# A nanobody against a phage tail assembly chaperone-like domain

The surface this nanobody covers is a mostly polar helical stretch of its target, a phage tail assembly chaperone-like domain-containing protein, together with adjoining loop residues that include two prolines.

Target sequence: MAKLRVLTKEERIRRAWAALRAERNRRLADADWIVVRAYERGEPVPEEWANYRQALRDLPGILTDEQVLAGDVPWPVRPDETTKEKIGGGAP

Starting nanobody: QVQLVESGGALVQPGGSLRLSCAASGFTVSNHIMRWYRQAPGKEREWVAGMTAKGVVTSYEDSVKGRFTISRDDARNTVYLQMNSLKPEDTAVYYCNVKSEPDYWGQGTQVTVSS

Numbering runs sequentially along each chain, without an antibody scheme. Every structure here is a model, and every gain, loss or lack of change is computed rather than measured.

At the start, CDR2 makes most of the contacts. Binder T52 rests against target D58 and I62, and the backbone of A53 hydrogen-bonds to D58. Binder K54 and V56 reach target N51, while V57 lies against target I62, P74 and P76. Binder S59 hydrogen-bonds to target Q67 and the I62 backbone. From CDR1, I33 touches target D58 and R35 hydrogen-bonds to the backbone of target G61.

Each candidate carries replacements in the binder and is compared with the incumbent, the best design so far.

## The face over target I62

The first candidate is G50V, and its computed binding goes down. The glycine only grazes target I62, whereas valine sits against it. But binder R35 loses its hydrogen bond to target G61, W47 trades I62 for Q67, and T52 leaves D58. Although binder I33 also reaches I62, the added bulk seems to disturb more than it supplies. The starting design stays.

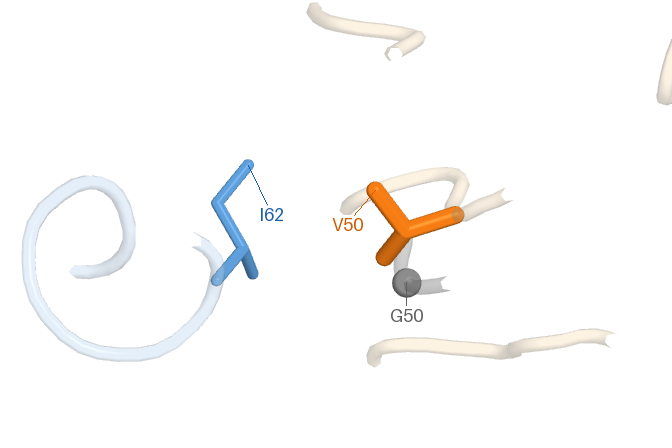
G50V beside target I62, with the old side chain in gray, the new one in orange and target residues in blue. Here and below, any dashes link polar atoms that lie close in one sampled model; the text goes by what most predictions agree on, which may be fewer bonds.

T52L with S59N is predicted to bind more tightly. Leucine extends the threonine's contacts to target A55 and L59, while asparagine keeps the serine's hydrogen bonds and also reaches target P74. Binder R35 now touches target I62 and binder D62 hydrogen-bonds to Q67, though the A53 bond to D58 and the V56 contact with N51 disappear. This comparison cannot divide the credit, and both replacements pass into the new incumbent.

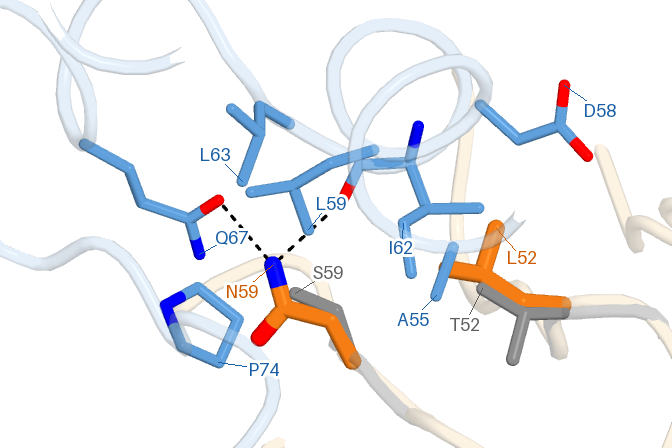
S59N and T52L near target A55, D58, L59, I62, Q67 and P74, with the old binder laid onto the new pose.

R35P together with G50S is expected to hurt badly, and no reliable placement emerges. Proline cannot supply the arginine's hydrogen bond to target G61, and serine adds a side chain beside target I62. Either could be responsible, and neither is kept.

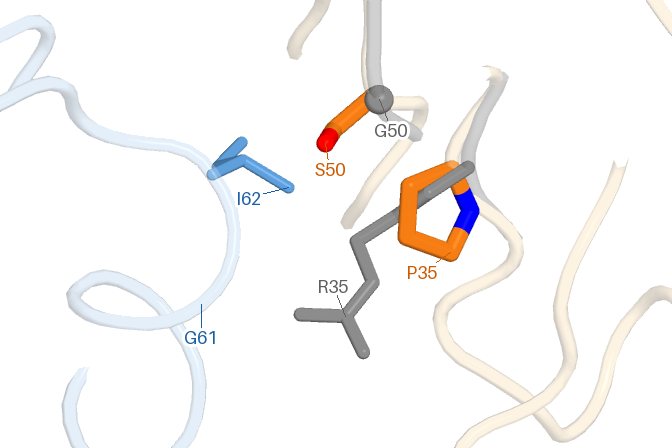
R35P and G50S by target G61 and I62, with the variant laid onto the earlier pose.

## CDR2 along the target helix

For L52G with T58L, the predicted effect is strongly negative. Glycine gives up the leucine's spread over target A55, D58, L59 and I62, merely brushing D58. Binder position 58 remains marginal to I62 with either side chain. Binder A53 regains its hydrogen bond, but K54 leaves target N51 and V57 leaves P74. Emptying position 52 is a plausible cause, though it is not tested alone.

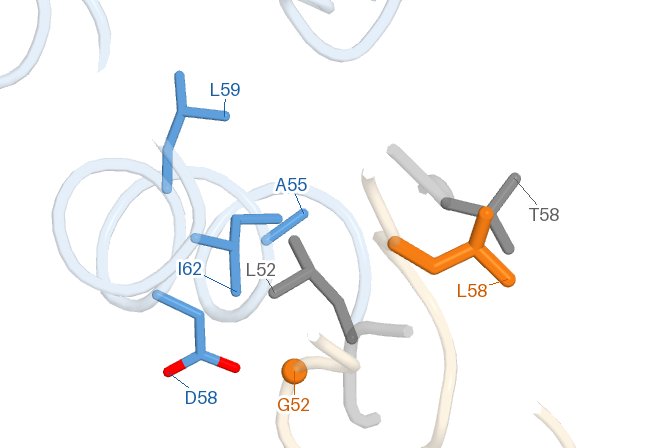
L52G and T58L opposite target A55, D58, L59 and I62.

Pairing L52I with V56N sends computed binding sharply down. Isoleucine misses target L59, and the polar asparagine finds no stable partner where valine touched target A55. Binder R35 and V57 also come away from target I62, and K54 from N51. The return of the A53 hydrogen bond apparently cannot compensate.

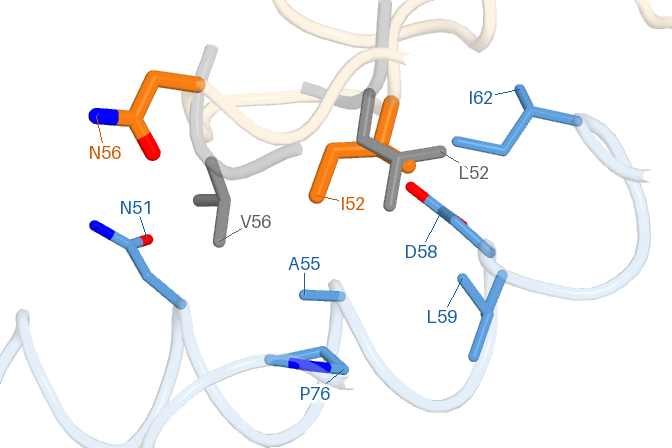
L52I and V56N with target N51, A55, D58, L59, I62 and P76.

The candidate carrying G50K and V57Y is predicted to bind far more weakly. Its position on the target is uncertain, so new contacts cannot be read. Both side chains grow, and crowding is conceivable either beside target I62 or where the valine met target P74 and P76.

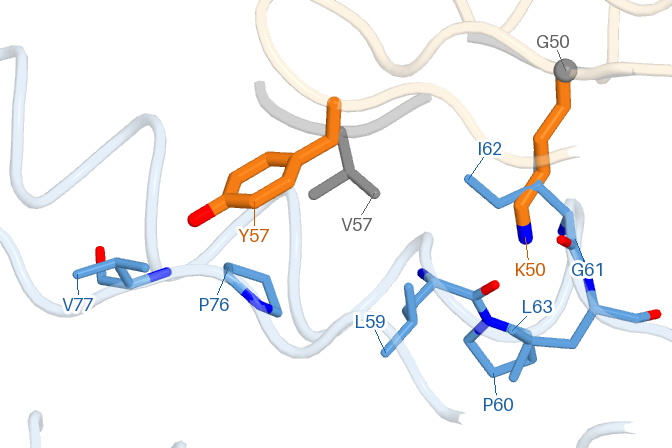
V57Y and G50K near target I62, L63 and P76, with the variant laid onto the earlier pose.

L52F alone has a large negative predicted effect and leaves the complex without a dependable model. The leucine lay against target A55, D58, L59 and I62. A rigid aromatic ring is probably too bulky for that space, however well it might suit a roomier hydrophobic patch.

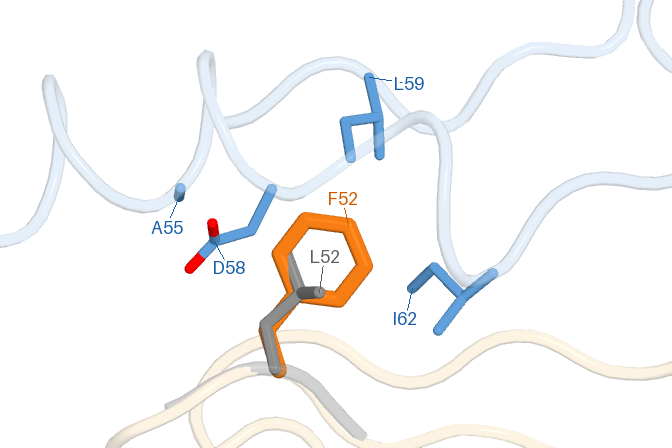
L52F against target A55, D58, L59 and I62, with the variant laid onto the earlier pose.

With K54T and N59L, computed binding falls steeply, and the docking is unresolved. Threonine shortens the side chain that reached target N51. Leucine is close to asparagine in shape but has no polar group to offer target Q67 or the I62 backbone. That is a likely cost, although the two replacements are not separated.

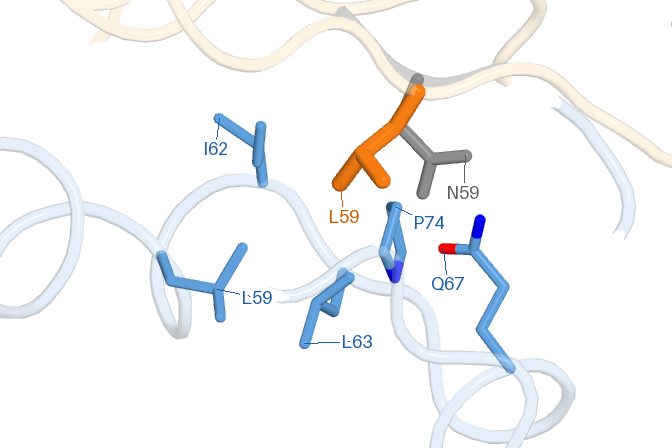
N59L among target L59, I62, L63, Q67 and P74.

L52I by itself is expected to hurt a great deal. Isoleucine retains target A55, D58 and I62 but loses L59. Binder A53 recovers its hydrogen bond, while R35 slips off target I62, K54 off N51 and V56 off A55. Moving a single methyl group seems to shift how the loop sits, and V56N is evidently not needed for a large predicted loss. The incumbent still carries T52L and S59N.

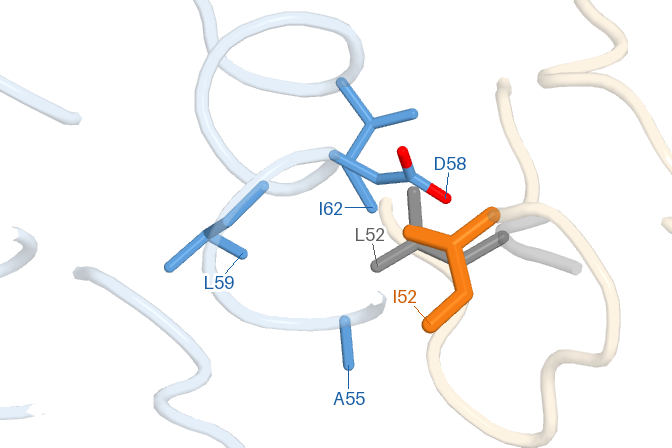
L52I facing target A55, D58, L59 and I62.

## CDR1 and its CDR2 neighbours

Combining I33N with M51L lowers computed binding greatly, with no trustworthy pose. Asparagine replaces the hydrophobic side chain that leaned on target D58. The methionine hardly meets target I62, so any effect of that replacement may come through the nanobody's own structure.

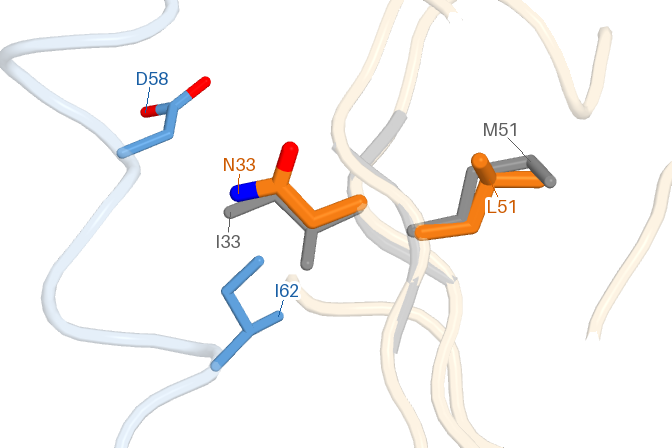
I33N and M51L near target D58 and I62, with the variant laid onto the earlier pose.

For R35E plus G55D, the prediction is much weaker binding, and the binder's placement is unclear. Glutamate cannot donate a hydrogen bond to target G61 as arginine does, and both replacements bring negative charge toward a surface containing D58. Binder G55 has no lasting target contact, but its flexibility may help CDR2 turn.

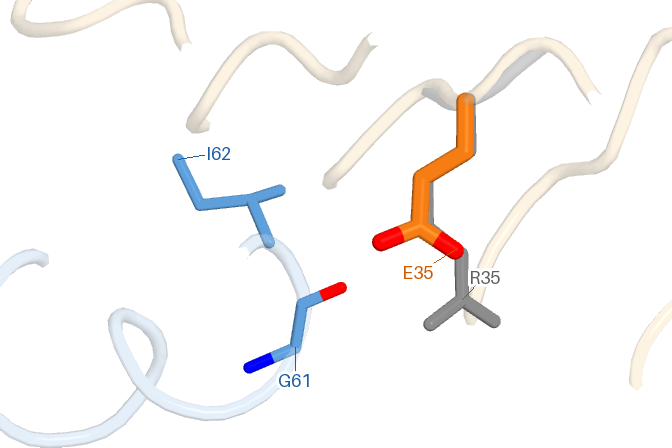
R35E beside target G61 and I62, with the variant laid onto the earlier pose.

G50N with L52I has a strongly negative predicted effect and yields no credible arrangement. L52I is already computed to be costly alone, so little can be concluded about asparagine in the glycine's place beside target I62.

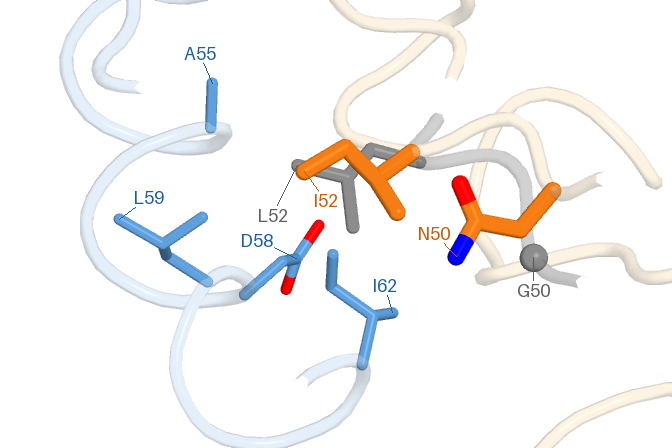
L52I and G50N with target A55, D58, L59 and I62.

I33L and N59D together are predicted to bind much more weakly, and the modelled pose changes. Binder residue 33 moves from target D58 to T82 and I87. The aspartate also lies against I87, having lost the asparagine's contacts with target I62, Q67 and P74. A carboxylate cannot donate hydrogen bonds as an amide can, which may matter, but the leucine could contribute too.

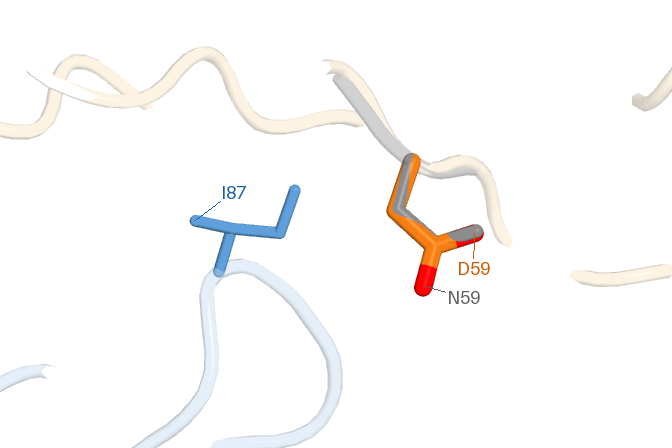
N59D beside target I87, with the old binder laid onto the new pose.

Computed binding drops a long way for G50Y with G55V, and the model settles on no clear pose. Two glycines with little or no target contact gain bulky side chains. Crowding at target I62 and strain in the CDR2 turn are both possible explanations.

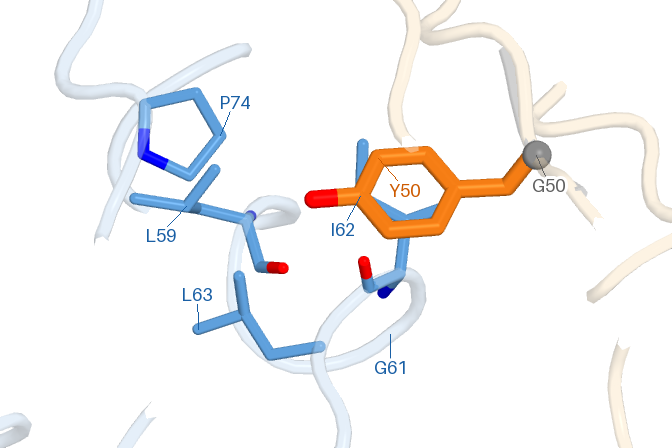
G50Y near target L59, G61, I62, L63 and P74, with the variant laid onto the earlier pose.

## CDR2 between target Q54 and P74

L52T, which restores the starting residue, is expected to help. Threonine keeps target D58 and I62 but gives up A55 and L59, and binder R35 loses its touch on I62. In exchange, binder A53 hydrogen-bonds to D58 again and V56 returns to target N51. Isoleucine also restored that hydrogen bond, so the bond alone is not the explanation. More likely, the smaller threonine permits it while keeping binder K54 and V56 against the helix. This candidate becomes the incumbent.

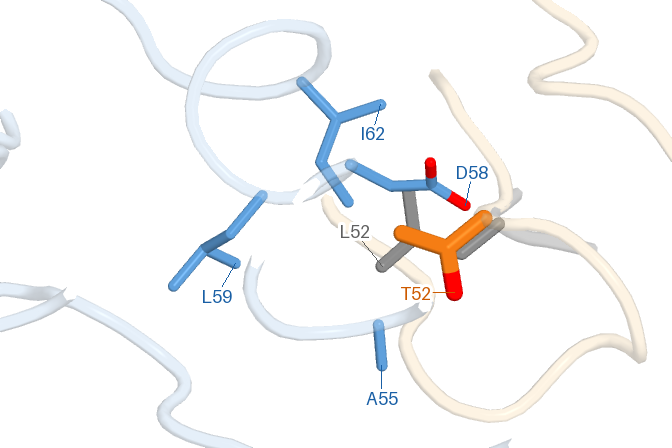
L52T opposite target A55, D58, L59 and I62.

G50M combined with N59I is expected to hurt severely, and no convincing complex forms in the model. Methionine puts a long side chain beside target I62, while isoleucine removes the amide that bonded to target Q67 and the I62 backbone. Their separate costs are unknown.

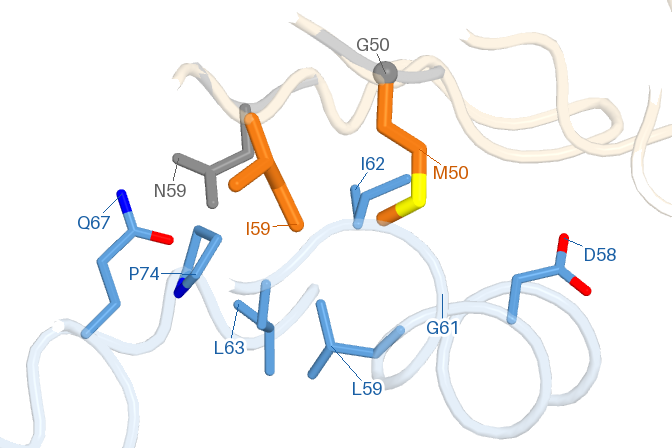
N59I and G50M near target G61, I62, Q67 and P74, with the variant laid onto the earlier pose.

With A53F and T58F, computed binding goes down markedly. Binder F53 keeps the backbone hydrogen bond to target D58 and adds contact with Q54, while F58 only skims I62, much as threonine did. Binder K54 loses target N51. These modest contact changes do not explain so large a drop.

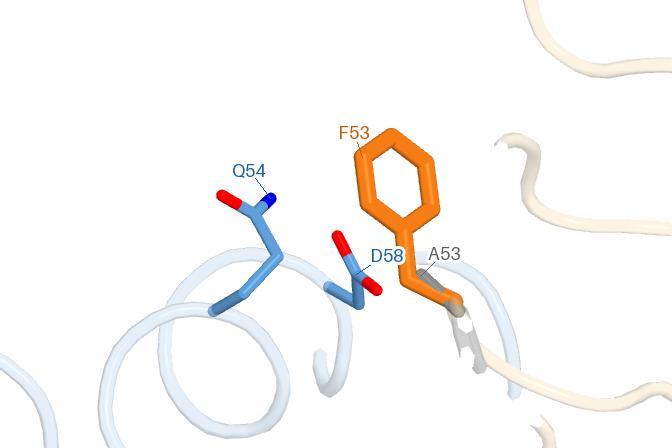
A53F next to target Q54 and D58.

For G50K with T58D, the predicted effect is heavily negative, and the pose cannot be trusted. Both replacements put charge where the incumbent only lightly meets hydrophobic target I62. The cost of shielding those charges from water may contribute, as may the lysine's size. The incumbent stands.

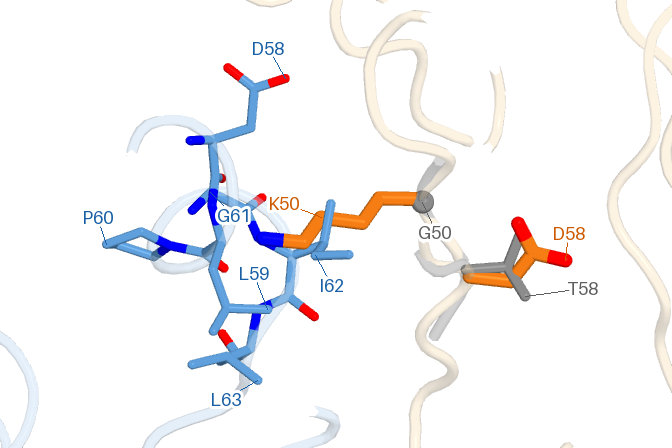
G50K and T58D near target D58, L59, G61 and I62, with the variant laid onto the earlier pose.

## What the target surface favors

The best design is the incumbent left by L52T: QVQLVESGGALVQPGGSLRLSCAASGFTVSNHIMRWYRQAPGKEREWVAGMTAKGVVTNYEDSVKGRFTISRDDARNTVYLQMNSLKPEDTAVYYCNVKSEPDYWGQGTQVTVSS

It differs from the start only by S59N, has a confidently modelled interface, and is predicted to bind far more tightly. That comparison isolates the asparagine, whose advantage plausibly comes from reaching target P74 while preserving the serine's hydrogen bonds.

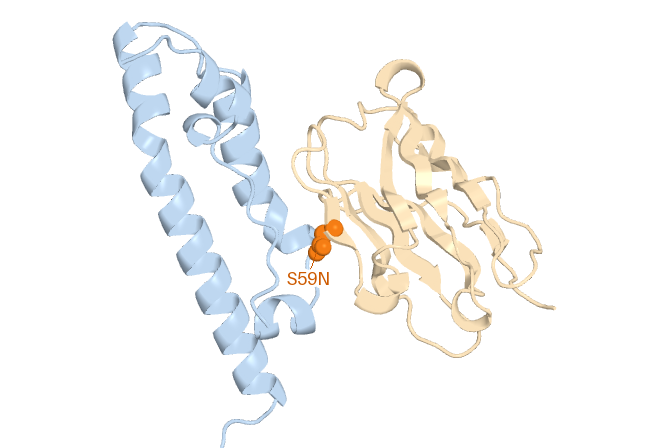
The final complex, with the target in pale blue, the binder in pale orange and the side chain that differs from the start as orange spheres.

The predictions favor a binder that surrounds target I62 with close-fitting side chains and hydrogen-bonds to the polar groups nearby. The clearest preferences are a neutral amide at binder position 59, a small threonine at 52 and glycine rather than valine at 50. Leucine at 52 is tolerated, whereas isoleucine and phenylalanine carry large predicted costs.

The favored model also keeps binder R35 bonded to target G61, I33 and the A53 backbone at D58, and K54 and V56 at N51. Hydrophobic W47 and V57 cover target I62, while binder D62 and the Y60 backbone bond to Q67. Support for these is less direct, since they change only in pairs or not at all.

The predictions argue against extra bulk at binder positions 50 and 52 and, more tentatively, against removing the hydrogen-bond donors at 35 and 59 or adding charge beside target I62. On this surface, the seating of the whole CDR2 loop appears to matter more than the reach of any one hydrophobic side chain.